# Side chains at the interface of a minibinder and sigma-70 region 4

The target was region 4 of a sigma-70 protein from Bacillota, a member of the family that directs bacterial RNA polymerase to promoters.

Target sequence: MSRTFYSEYVNHCLRFYARHDRPKFHSEADKHNWAACDSALKSFSDNDRAMLLYIYREGDTVPDNIYQLAKSKGISQDSIWKLVNELERKVAKRRGLL

Starting minibinder, 92 residues: MSVEEEKEKLEKEFEEKLKKALEVIPEKQREAFEKELRKRFEEVLEDLKSGEYPPEIILVKMIGKVDYLQWLIDKYKKGEKPNVEVSPPDMN

The predicted pose of the binder on its target:
Amino acid sequence: MSRTFYSEYVNHCLRFYARHDRPKFHSEADKHNWAACDSALKSFSDNDRAMLLYIYREGDTVPDNIYQLAKSKGISQDSIWKLVNELERKVAKRRGLL
Amino acid sequence: MSVEEEKEKLEKEFEEKLKKALEVIPEKQREAFEKELRKRFEEVLEDLKSGEYPPEIILVKMIGKVDYLQWLIDKYKKGEKPNVEVSPPDMN
């Protein structure tokens, strides 16, 4: 699957969201980034949202976290990648990058 | 500040930051990157003119493009090199 120009920026936004519980924002852009992540994640089921937050919260890379999660739950990496890609697209769209 | 004034400010900021981003990203990717960013910005401007959406939502998207470009400039100035490929070749 191809990654595009906004993927690393969106990863940055999602890691910030997943690792902080109610940060003070230093800019309107950061506030909007937080809101976009929050809104996009609410469109997923509770189970899917928990998996997505794990992937962005943990210290390993996204691909490594996906691998470990797939192993522990006995599901395919592709099914998790579909969720991750959908989340990234939703965040990018809300921020006007898609 | 009015919606029109905010739009004009964001248009200027987009232009300035796009120009700066093009100076720091790899030369081979500049043309495709500029074309894609300008296309997406024009689409947002068309959405604003159409009146189909609350202006605040459209302005948030314009701010997002400006912030992305500033983040990109900052990354390249630090020596980090985020991927700026717009449409990677799949089989061509």

The site on the target combined helical residues, including Glu8, Tyr9, Ala29, His32 and Arg95, with loops carrying Phe5 and the terminal Gly96, Leu97 and Leu98. The binder faced it mainly with helices 2 and 3.

All structures and binding outcomes here were computed, and none was measured. Each trial made one mutation in the best binder so far, called the reference, and was compared with it.

## 1. Glutamate in place of Lys61

Lys61, in binder helix 3, rested against the target's Gly96. With glutamate, predicted affinity decreased sharply, and the starting design remained the reference. No reliable bound arrangement emerged. A negative charge may have been unwelcome near the backbone carbonyls at the end of the target chain.

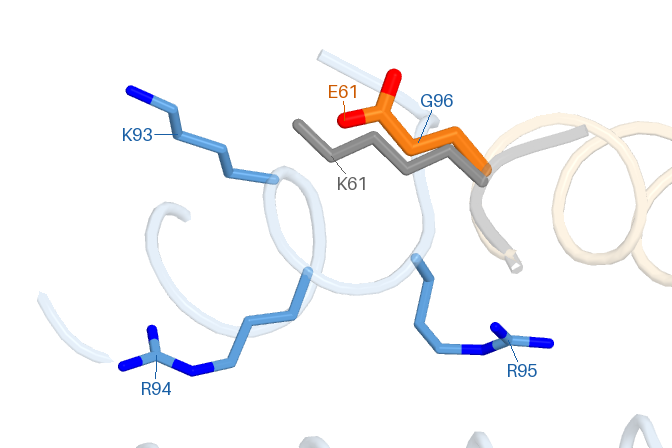
Glutamate (orange) in place of Lys61 (gray), with target Lys93, Arg94, Arg95 and Gly96 in blue. Throughout, dashed lines are the polar contacts of just the one model drawn; only those that persist from model to model count as bonds in the text.

## 2. Valine in place of Trp71

Trp71, further along helix 3, lay against target Glu8 and Tyr9. Valine was predicted to be strongly deleterious and was dropped. The complex could not be modelled with confidence, perhaps because so small a side chain could not cover the same surface.

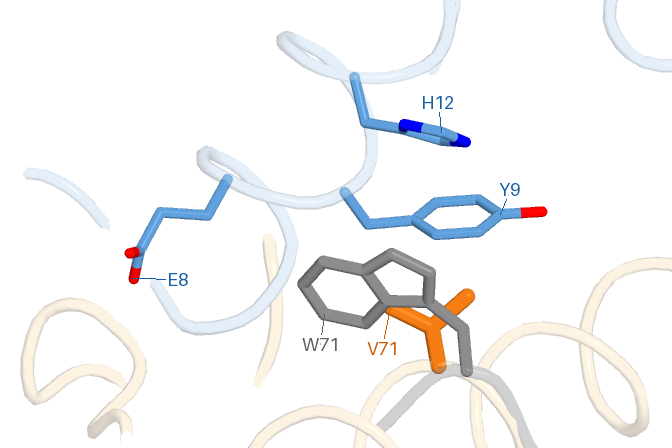
Valine in place of Trp71, overlaid on the reference pose, with target Glu8, Tyr9 and His12.

## 3. Lysine in place of Trp71

The same tryptophan over target Glu8 and Tyr9 next became a long, charged residue. The modelled interaction got much weaker, so tryptophan stayed. Again the binder's placement was uncertain. Together with valine, this suggested that the patch needed a broad, flat side chain.

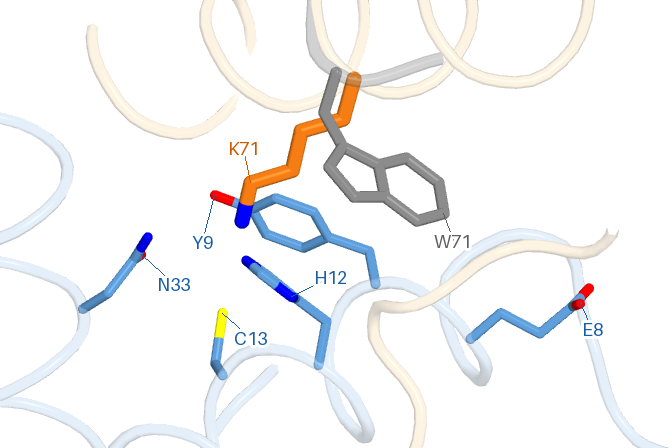
Lysine in place of Trp71, overlaid on the reference pose, with target Glu8, Tyr9, His12, Cys13 and Asn33.

## 4. Leucine in place of Asn83

Asn83, in a binder loop, hydrogen-bonded through its backbone to target Glu8. Leucine was predicted to be neutral and was not kept. The bond survived, as backbone bonds often do. Leucine also touched target Arg3, and the backbone of binder Glu85 bonded to target Thr4, without evident benefit.

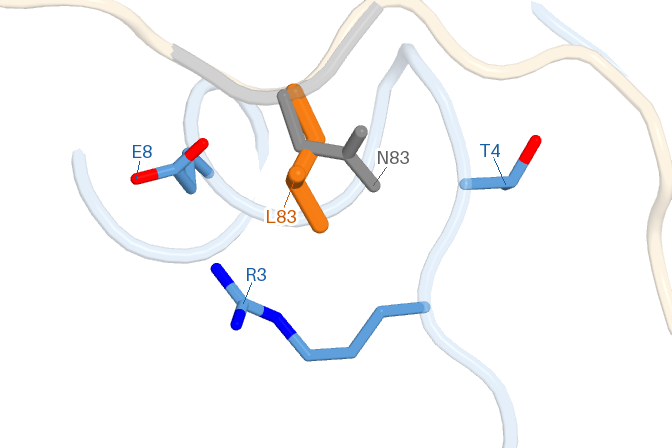
Leucine in place of Asn83, with target Arg3, Thr4 and Glu8.

## 5. Leucine in place of Glu36

Glu36, in helix 2, only grazed target Phe5. Leucine was predicted to improve binding and entered the reference. It packed against the Phe5 ring, probably a better match for a hydrocarbon than for a carboxylate. Among other shifts, binder Asp67 gained a hydrogen bond to target Asn33, while binder Leu37 and Arg40 lost their packing with Phe5.

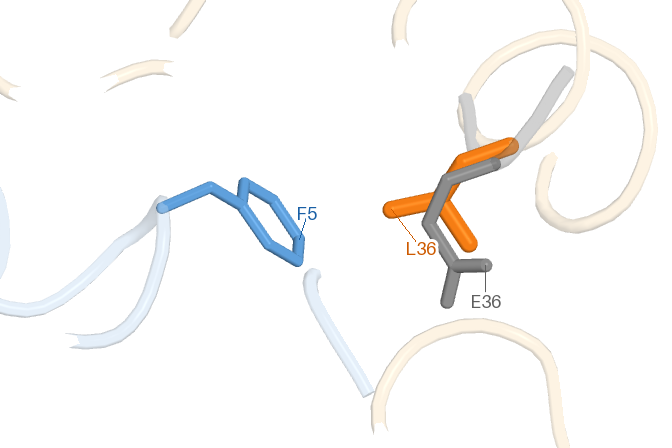
Leucine in place of Glu36, with target Phe5.

## 6. Glutamine in place of Gly64

Gly64, in helix 3, made faint contact with target Tyr9, Arg95 and Leu97. Predicted affinity decreased greatly with glutamine, and glycine was retained. No dependable complex was obtained. The helix probably passed too close to the target here to leave room for this side chain.

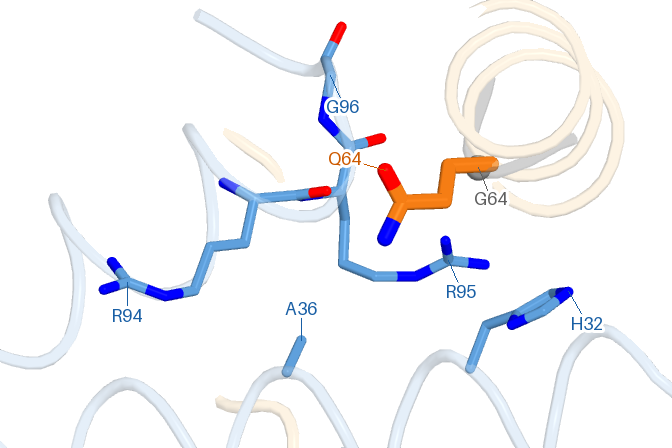
Glutamine in place of Gly64, overlaid on the reference pose, with target His32, Ala36, Arg94, Arg95 and Gly96.

## 7. Isoleucine in place of Lys65

Lys65, in helix 3, formed a hydrogen bond to the backbone of target Gly96. With isoleucine the modelled interaction got much stronger, and this variant became the reference. Isoleucine sat against Gly96 without that bond. Binder Arg40 bonded to the backbone of target Leu97 and contacted Leu98, while binder Lys61 reached target Arg95. A compact nonpolar side chain may have seated the target's tail better.

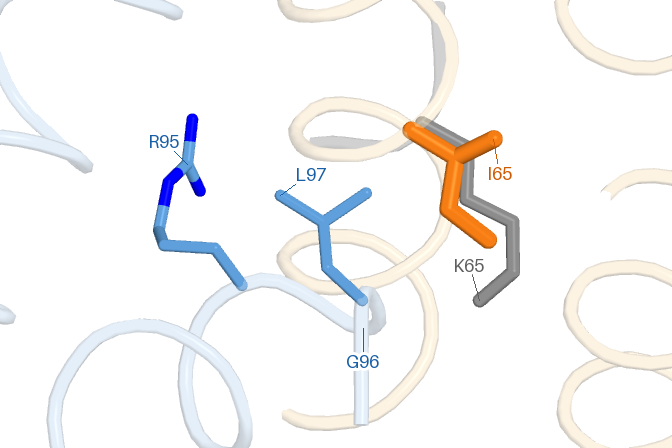
Isoleucine in place of Lys65, with target Arg95, Gly96 and Leu97.

## 8. Serine in place of Val60

Val60, in helix 3, leaned on target His32 and bonded through its backbone to target Arg95. Serine was predicted to be beneficial and was carried forward. It preserved both contacts and added hydrogen bonds to both residues, suggesting that a hydroxyl suited these polar neighbours. A bond also formed between the backbones of binder Ile65 and target Arg95.

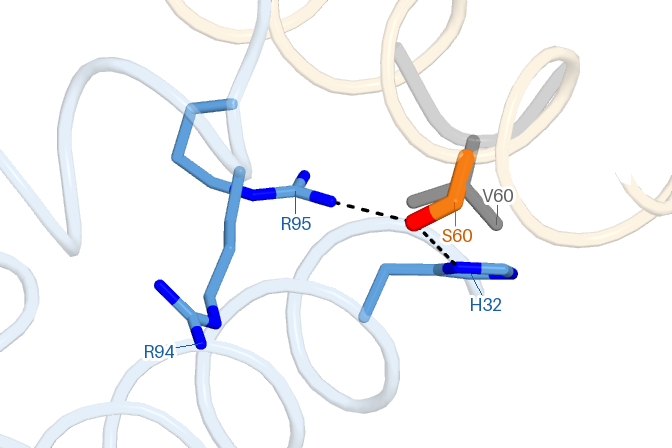
Serine in place of Val60, with target His32, Arg94 and Arg95.

## 9. Glutamate in place of Leu37

Leu37, in helix 2, now only brushed target Phe5 and Leu97. The mutation was predicted to impair binding and was discarded. Glutamate also scarcely reached Phe5, but binder Tyr68 lost its bond to the Phe5 backbone, and binder Arg40 its packing with target Leu98. A charge beside this nonpolar patch may have unsettled neighbouring contacts.

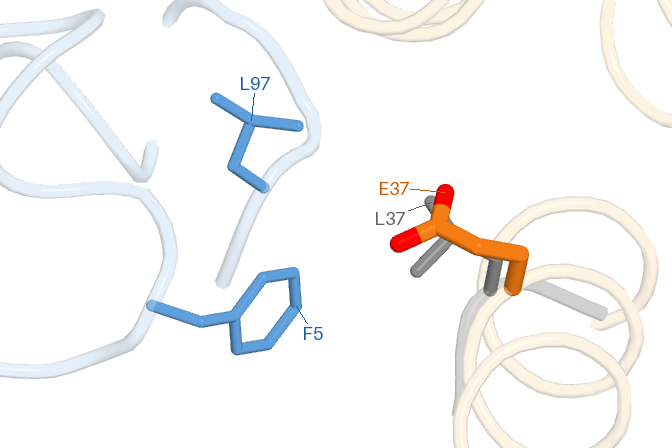
Glutamate in place of Leu37, with target Phe5 and Leu97.

## 10. Leucine in place of Tyr68

Tyr68, in helix 3, nestled among target Phe5, Tyr9 and Leu97 and hydrogen-bonded to the Phe5 backbone. Predicted affinity decreased with leucine, so the reference stood. Leucine touched the same residues and target Tyr6, but could not supply the bond. The missing hydroxyl, the missing ring or both were likely responsible.

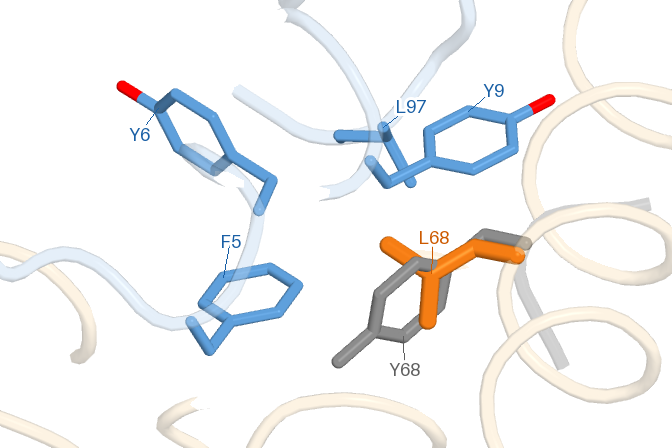
Leucine in place of Tyr68, with target Phe5, Tyr6, Tyr9 and Leu97.

## 11. Threonine in place of Arg40

Arg40, in helix 2, lay along target Leu97 and Leu98 and bonded to the Leu97 backbone. Threonine left the modelled interaction about as strong and was not adopted. It kept only the packing against Leu97, which implied that arginine's other contacts were dispensable.

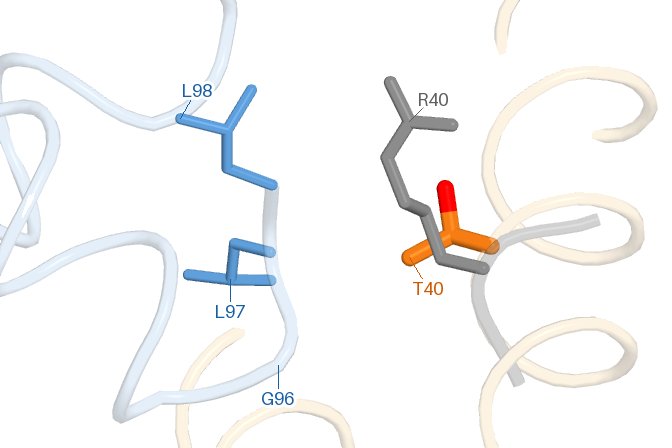
Threonine in place of Arg40, with target Gly96, Leu97 and Leu98.

## 12. Tryptophan in place of Gly64

In this reference, Gly64 lightly touched target Tyr9 and Arg95. Tryptophan was predicted to impair binding severely and was set aside. As with glutamine, the binder could not be placed reliably. Similar results from such different side chains pointed to a lack of space.

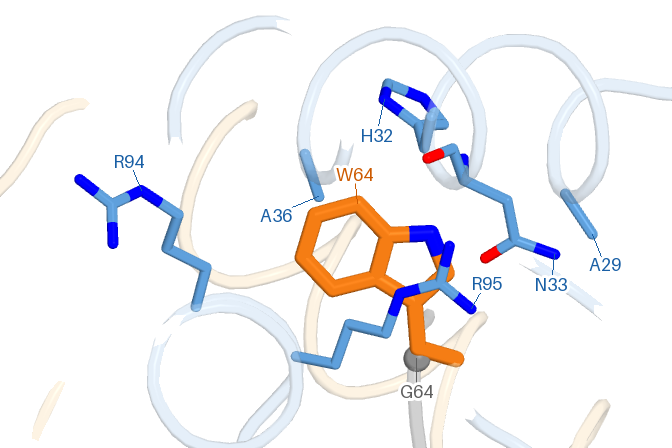
Tryptophan in place of Gly64, with target Ala29, His32, Asn33, Ala36, Arg94 and Arg95.

## 13. Glutamate in place of Asp90

Asp90, in a loop near the binder's end, contacted target Phe5. Predicted affinity was essentially unchanged, and aspartate stayed. Glutamate made no lasting contact with the target, so this position probably contributed little.

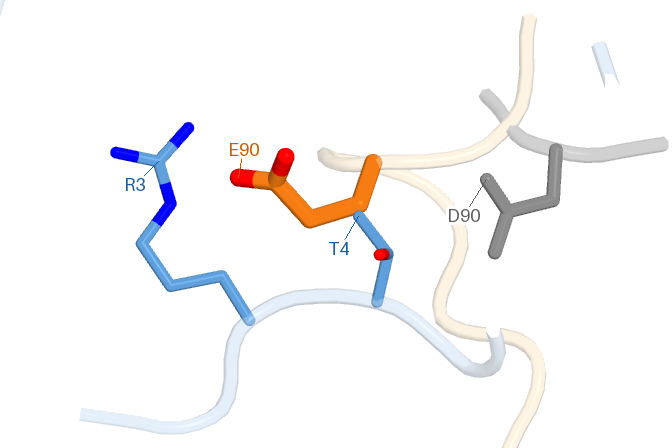
Glutamate in place of Asp90, with the reference binder overlaid on the new pose beside target Arg3 and Thr4.

## 14. Glutamine in place of Lys61

Lys61 still rested on target Gly96. Glutamine was predicted to be neutral, leaving the reference as it was. It maintained that contact and bonded to the backbone of target Lys93. Since the positive charge could be spared, the result in trial 1 more likely came from adding a negative one.

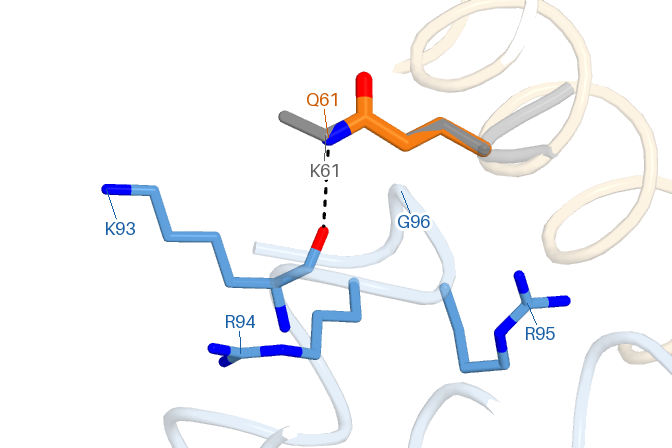
Glutamine in place of Lys61, with target Lys93, Arg94, Arg95 and Gly96.

## 15. Proline in place of Asp67

Asp67, in helix 3, hydrogen-bonded to target Tyr9 and Asn33 and packed against Tyr9 and Ala29. The modelled interaction got far weaker, and proline was rejected. Of those contacts only Ala29 remained, and binder Ser60 lost its bond to target His32. Proline lacks both a carboxylate and a backbone NH, so lost bonds and helix distortion may each have contributed.

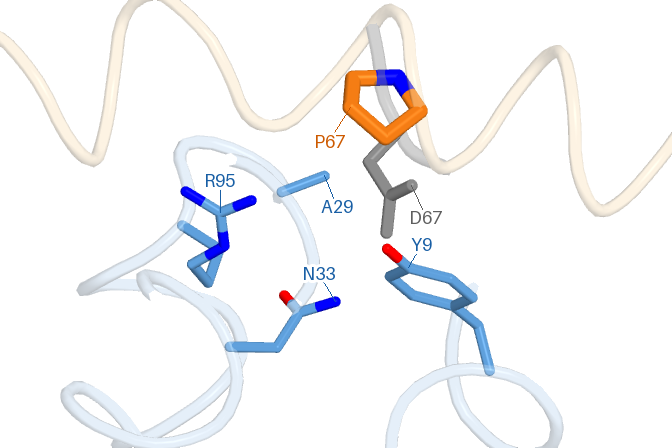
Proline in place of Asp67, with target Tyr9, Ala29, Asn33 and Arg95.

## 16. Threonine in place of Val44

Val44, in helix 2, skimmed target Gly96. Threonine made no appreciable difference to predicted affinity and was not retained. It had no persistent target contact, consistent with a peripheral position that tolerated a similar shape.

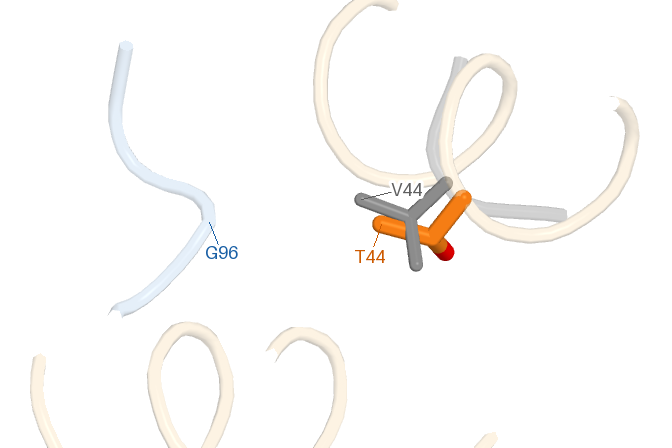
Threonine in place of Val44, with target Gly96.

## The final design

The best design carried leucine in place of Glu36, serine in place of Val60 and isoleucine in place of Lys65. It was predicted to bind far better than the start, and its interface was modelled with confidence.

Final sequence: MSVEEEKEKLEKEFEEKLKKALEVIPEKQREAFEKLLRKRFEEVLEDLKSGEYPPEIILSKMIGIVDYLQWLIDKYKKGEKPNVEVSPPDMN

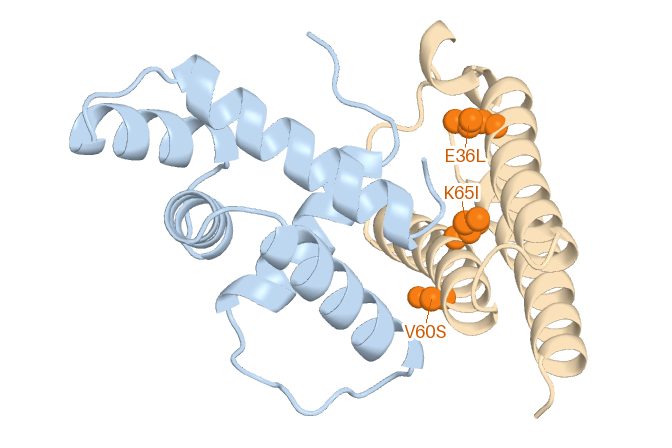
The final complex, with the target pale blue, the binder pale orange and the side chains that differ from the start as orange spheres.

## What this target wanted from a binder

Binder helix 3 carried most of the interface. There the predictions favored aromatic side chains, with Tyr68 among target Phe5, Tyr9 and Leu97, and Trp71 across target Glu8, Tyr9 and His12. They favored short hydrogen-bonding groups at Ser60, facing target His32 and Arg95, and at Asp67, facing target Tyr9 and Asn33, although Asp67 was compared only with proline. Nonpolar side chains were preferred at Ile65, against target Gly96, and at Leu36 and Leu37 of helix 2, near target Phe5.

Binder positions 40, 44, 83 and 90 each tolerated the one mutation tried, and position 61 accepted glutamine. The predictions argued against glutamate at 37 or 61, losing the aromatic residue at 68 or 71, proline at 67, and a bulky side chain in place of Gly64.